# Mutations in a nanobody designed against a Planctomycetota Smr domain

The target is an Smr domain-containing protein from a Planctomycetota bacterium.

Target sequence: MDEQRDPSQAGRKIDLHGLRPEQALRRLFGALQTARVRGWTEVVVITGRGWGNDTGVAVLRGVVEAWLREEQARLVGVKSFSRQSHGGALDVCLRGRGEAERT

Starting nanobody sequence, numbered sequentially rather than by an antibody scheme: QVQLVESGGGLVQPGGSLRLSCAASGSISSFNNIGWYRQAPGEQRESVASMFFGRTLKYADSVKGRFTISRDNAKNTVALQMNSLKPEDTAVYYCHANRVESGRLVHYWGQGTQVTVSS

All structures and effects on binding described here are inferred by computation, not measured.

(1) The first candidate changes binder phenylalanine 53 to isoleucine and valine 100 to threonine. In the starting design, the initial reference, Phe53 in CDR2 lies against target Leu25 and Arg26, and Val100 in CDR3 against target Pro21. For this pair, the predicted consequence is much worse binding. No reliable pose emerges, so the loss could reflect the missing ring, the added hydroxyl or both.

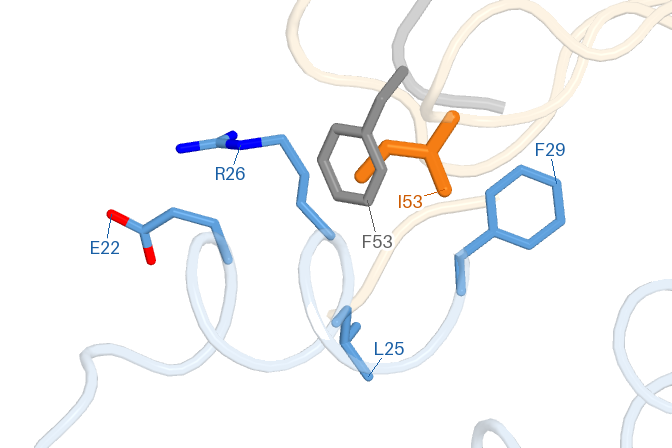
Phenylalanine 53 to isoleucine, with the old side chain in gray, the new one in orange, and target Glu22, Leu25, Arg26 and Phe29 in blue. Here and below, any dashes link polar atoms that lie close in one sampled model; the text follows the consensus of the predictions, so the two can differ.

(2) Binder phenylalanine 52, a CDR2 residue resting on target Phe29, is mutated to asparagine. What this produces in the model is far weaker binding. The binder cannot be placed with confidence, which suggests that this reference depends on the contact between the aromatic rings.

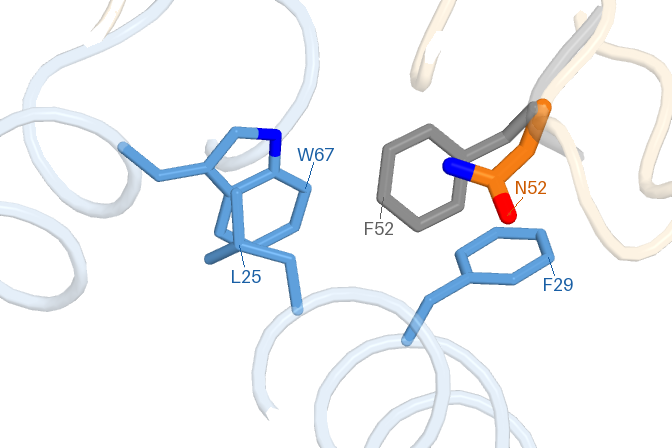
Phenylalanine 52 to asparagine, overlaid on the reference pose beside target Leu25, Phe29 and Trp67.

(3) Binder phenylalanine 53 changes to lysine and histidine 96 to asparagine. Phe53 contacts target Leu25 and Arg26, while His96 in CDR3 only grazes target Gln72. Following these mutations, the complex shows impaired predicted binding. Its geometry is uncertain; repulsion between lysine and target Arg26 is plausible, but the mutations are not tested separately.

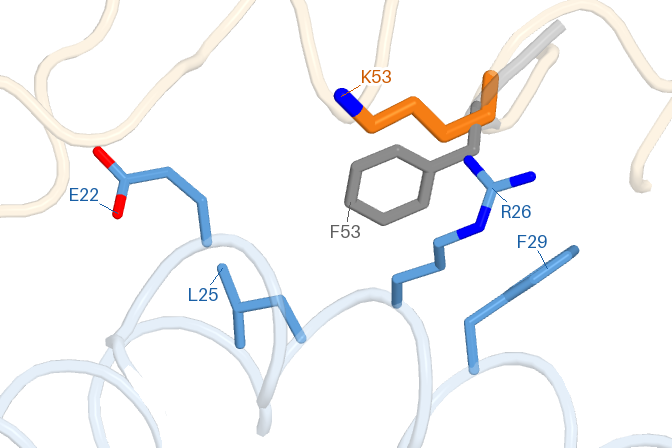
Phenylalanine 53 to lysine, with target Glu22, Leu25, Arg26 and Phe29.

(4) Binder valine 100, which sits against target Pro21, is mutated to asparagine. The computed consequence is that binding worsens sharply. No dependable pose is found, but a polar amide is probably a poor substitute for valine against the nonpolar proline ring.

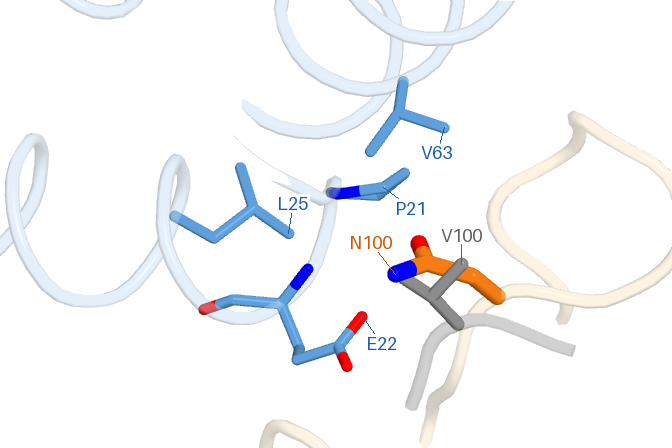
Valine 100 to asparagine, with target Pro21, Glu22, Leu25 and Val63.

(5) This candidate takes binder phenylalanine 53 to leucine and asparagine 98 to aspartate. Phe53 leans on target Leu25 and Arg26, and Asn98 in CDR3 brushes target Gln72. What the pair produces is much weaker predicted binding, with no well-defined complex. The lost ring may matter, as may a new negative charge near a target stretch that includes Glu70 and Glu71.

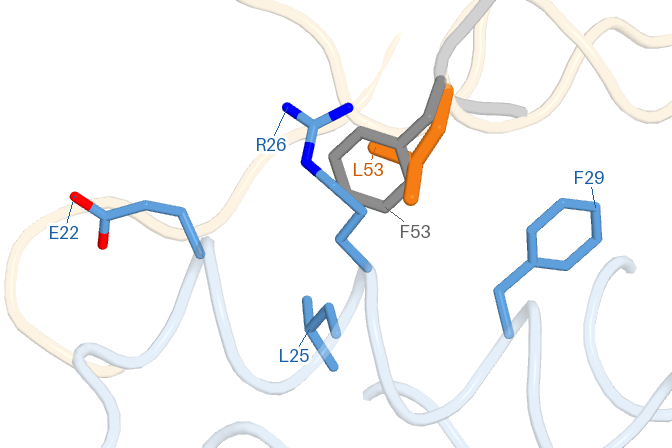
Phenylalanine 53 to leucine, overlaid on the reference pose beside target Glu22, Leu25, Arg26 and Phe29.

(6) Binder phenylalanine 53 to leucine is now paired with asparagine 32 to histidine. Asn32 in CDR1 lightly touches target Leu25, which binder Phe53 also contacts. After these changes, modelled binding is impaired and the pose is unresolved. The loss is smaller than in candidate 5, so the accompanying mutation appears to matter, though no contacts show how.

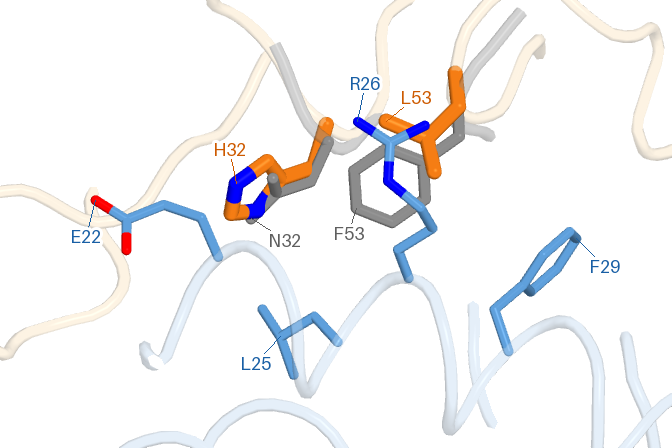
Phenylalanine 53 to leucine and asparagine 32 to histidine, with target Glu22, Leu25, Arg26 and Phe29.

(7) Binder asparagine 32 changes to glycine and glycine 103 to leucine. Both make marginal contact, Asn32 with target Leu25 and Gly103, in CDR3, with target Val59 and Val63. The predicted result is that binding worsens. There is no trustworthy pose to interpret, but adding glycine to one loop and removing it from another could alter the shapes of both.

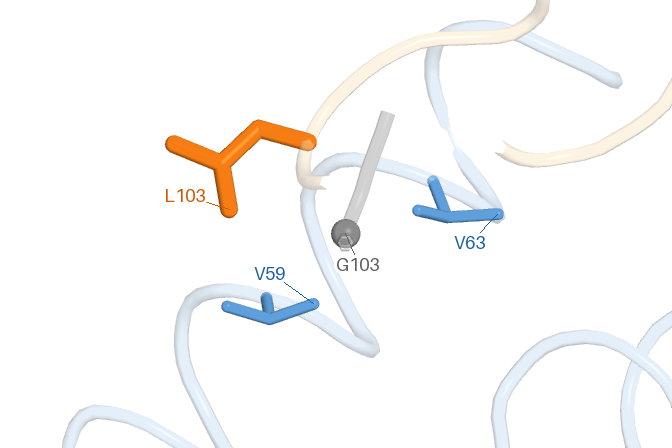
Glycine 103 to leucine, with target Val59 and Val63.

(8) Binder phenylalanine 52 is mutated to alanine, removing the ring that meets target Phe29. What the truncation yields is weaker computed binding and an uncertain placement. The penalty is milder than with asparagine, perhaps because in this setting a small nonpolar group is easier to bury than an amide.

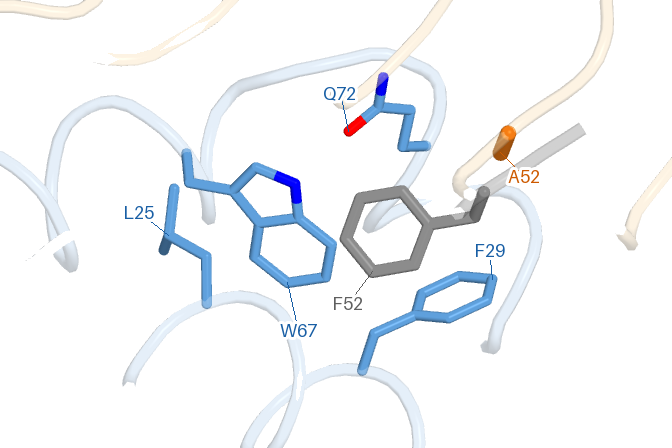
Phenylalanine 52 to alanine, with target Leu25, Phe29, Trp67 and Gln72.

(9) Binder phenylalanine 53 changes to tyrosine and leucine 105 to lysine. Phe53 meets target Leu25 and Arg26, while Leu105 in CDR3 lies across target Ala66, Trp67 and Glu70. With both in place, the complex shows severely impaired predicted binding and no settled arrangement. A charge against target Ala66 and Trp67 may be costly, although the tyrosine hydroxyl could also contribute.

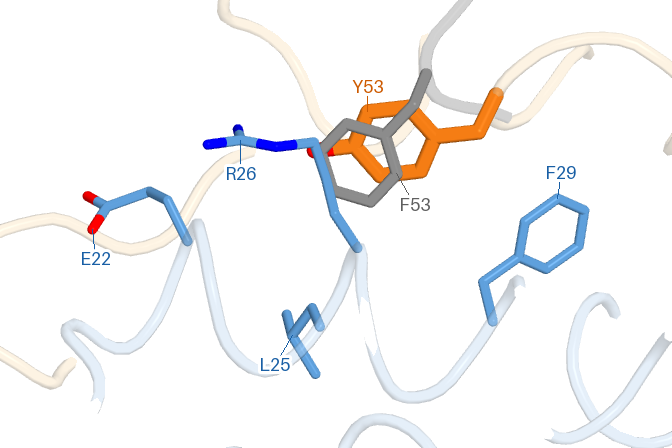
Phenylalanine 53 to tyrosine, with target Glu22, Leu25, Arg26 and Phe29.

(10) In the binder's CDR3, arginine 104 changes to glycine and leucine 105 to tyrosine. Arg104 skims target Val63, and Leu105 covers target Ala66, Trp67 and Glu70. The modelled consequence is worse binding. Gly104 has no persistent contact. Tyr105 keeps target Trp67 and Glu70, reaches Leu25 and hydrogen-bonds to Gln72, but leaves Ala66. These contacts do not readily explain the decline; a more flexible loop or an oversized ring might.

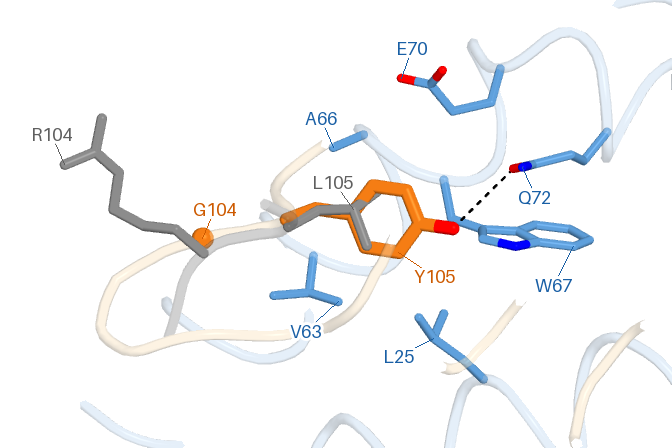
Leucine 105 to tyrosine and arginine 104 to glycine, with target Leu25, Val63, Ala66, Trp67, Glu70 and Gln72.

(11) Binder phenylalanine 53, beside target Leu25 and Arg26, changes to histidine, and binder leucine 105, beside target Ala66, Trp67 and Glu70, to threonine. What these mutations produce is far weaker predicted binding. New contacts cannot be assigned reliably, but both replacements are smaller and more polar, so reduced hydrophobic burial is a likely cause.

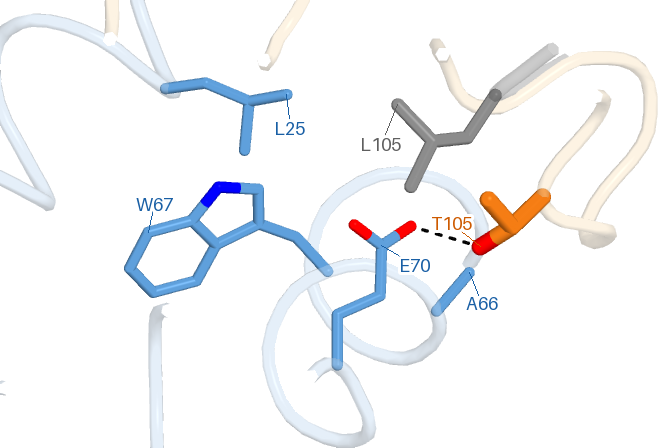
Leucine 105 to threonine, with target Leu25, Ala66, Trp67 and Glu70.

(12) Binder asparagine 33 changes to phenylalanine and arginine 55 to glycine. Asn33 in CDR1 rests on target Gln72, and Arg55 in CDR2 just reaches target Gln33. Following these mutations, predicted binding improves, and the candidate becomes the reference. Phe33 contacts target Leu25 and Trp67 as well as Gln72, while Gly55 has no stable contact. Binder Tyr37 and Ser50 gain hydrogen bonds to target Gln72, and binder Leu105 loses contact with target Glu70. The ring plausibly fills a hydrophobic space, though its effect is not separated from that of Gly55.

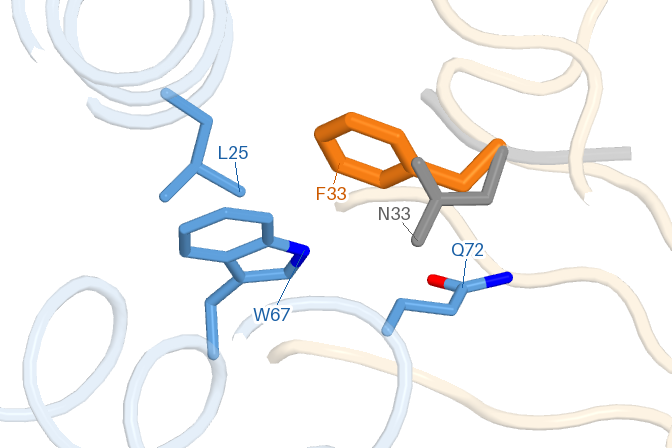
Asparagine 33 to phenylalanine, with target Leu25, Trp67 and Gln72.

(13) Binder phenylalanine 33 changes to leucine and tyrosine 59 to lysine. Phe33 sits among target Leu25, Trp67 and Gln72, and Tyr59 in CDR2 grazes target Leu75. The computed consequence is that binding worsens greatly. Leu33 retains only target Gln72, Lys59 makes no lasting contact, and binder Lys58 loses target Leu75. Leucine may be too small to span the site, but the lysine could share responsibility.

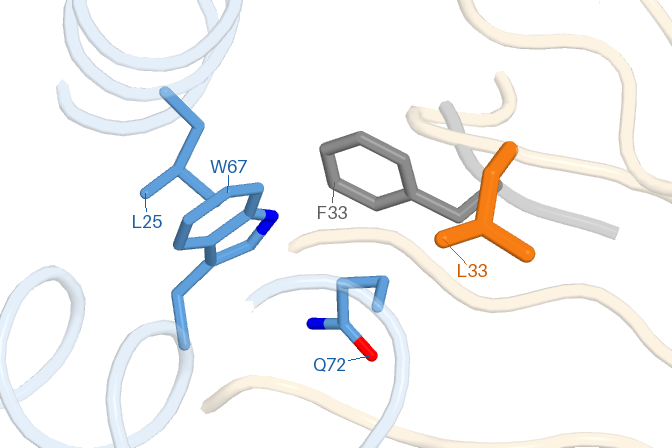
Phenylalanine 33 to leucine, with target Leu25, Trp67 and Gln72.

(14) In the binder's CDR2, leucine 57 changes to proline and lysine 58 to leucine. In the reference, Leu57 has no consistent contact, and Lys58 lies against target Gln33 and Leu75. What the pair produces is tighter predicted binding, and both mutations are carried forward. Leu58 nestles against target Phe29, Leu75 and Val76, while Pro57 only brushes target Gln33. Binder Phe33 exchanges target Leu25 for Phe29. Leucine probably suits this nonpolar patch better than lysine, and proline may help by stiffening the loop.

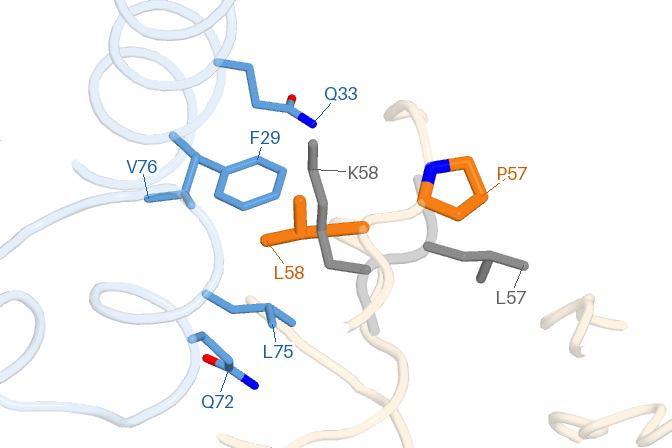
Lysine 58 to leucine and leucine 57 to proline, with target Phe29, Gln33, Gln72, Leu75 and Val76.

(15) Binder phenylalanine 52, now touching target Arg26 and Phe29, is again mutated to asparagine. After this change, the complex shows improved modelled binding, and the candidate becomes the reference. Asn52 stays against target Phe29, binder Thr56 joins it there, and binder Phe53 regains target Arg26, a contact lost in candidate 14. The contrast with candidate 2 suggests that, with binder Phe33 and Leu58 now covering target Phe29, a smaller residue at 52 lets its neighbors settle closer.

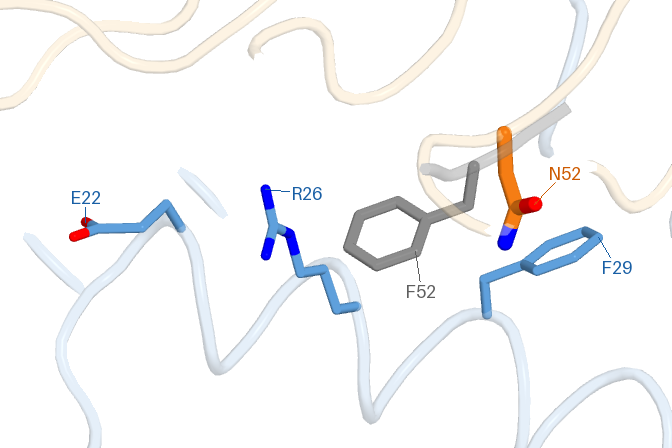
Phenylalanine 52 to asparagine, with target Glu22, Arg26 and Phe29.

(16) Binder phenylalanine 53, which lies along target Arg26, is mutated to glutamate. The predicted consequence is that binding roughly holds, and the reference keeps Phe53. Glu53 stays against target Arg26 and forms a salt bridge with it. The charge pairing may just offset the lost ring and the cost of stripping water from a carboxylate.

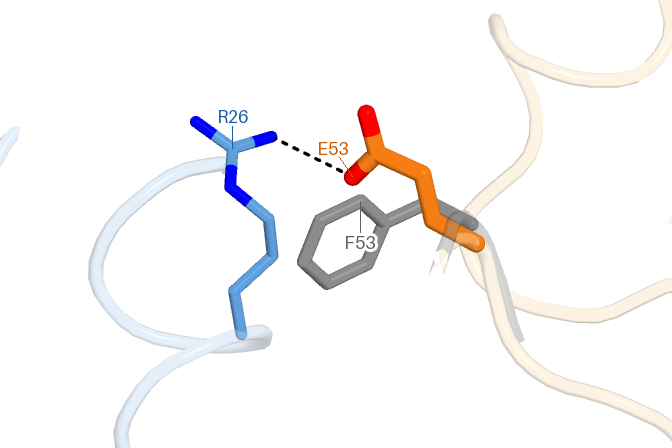
Phenylalanine 53 to glutamate, with target Arg26.

(17) Binder serine 102, a CDR3 residue with no sustained target contact, is mutated to arginine. What this produces is essentially unaltered computed binding, and the mutation is not retained. Arg102 does not engage the target either and probably faces solvent.

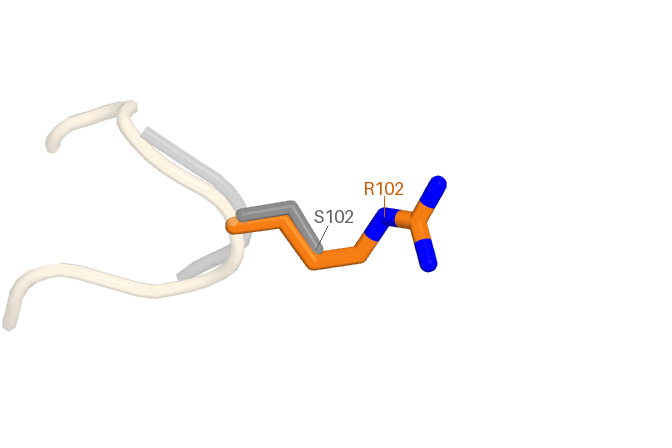
Serine 102 to arginine, with no target residue close enough to be drawn.

The best design is candidate 15, which is predicted to bind far better than the start and has a confidently modelled interface. It carries asparagine 33 to phenylalanine, phenylalanine 52 to asparagine, arginine 55 to glycine, leucine 57 to proline and lysine 58 to leucine.

Final sequence: QVQLVESGGGLVQPGGSLRLSCAASGSISSFNFIGWYRQAPGEQRESVASMNFGGTPLYADSVKGRFTISRDNAKNTVALQMNSLKPEDTAVYYCHANRVESGRLVHYWGQGTQVTVSS

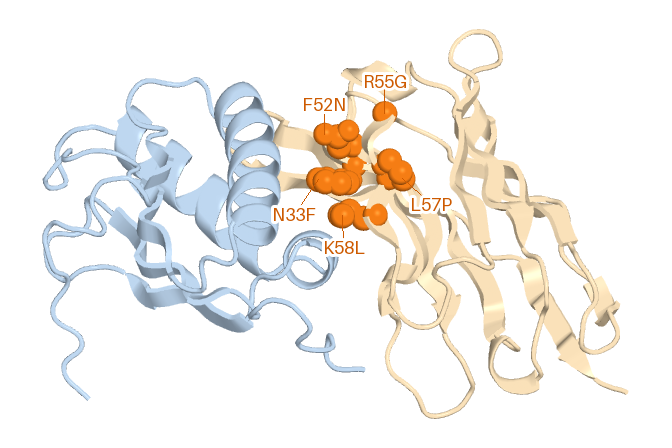
The final complex, with the target in pale blue, the binder in pale orange and the side chains that differ from the start as orange spheres.

The predictions favor a binder that covers the hydrophobic surface of the target's helices. An aromatic ring at binder position 33 meets target Phe29, Trp67 and Gln72, and an aliphatic side chain at 58 meets target Phe29, Gln72, Leu75 and Val76, although each arrives with a second mutation. In CDR3, they favor compact nonpolar residues: valine at 100 against target Pro21 and Glu22, and leucine at 105 against target Ala66, Trp67 and Glu70. Hydrogen bonds complete the modelled interface, from binder Ser47, Asp61, Asn98 and His107 to target Glu71, Glu101, Gln72 and Glu70, respectively.

Binder position 52 depends on context, with phenylalanine favored in the starting design and asparagine once other residues cover target Phe29. In that later setting, binder position 53 can meet target Arg26 with either phenylalanine or glutamate. The predictions argue against asparagine at binder position 100 and, less directly because the mutations are paired, against shrinking Phe33, replacing Leu105 with a charged, polar or bulkier residue, or altering Phe53 before the nearby hydrophobic contacts are established.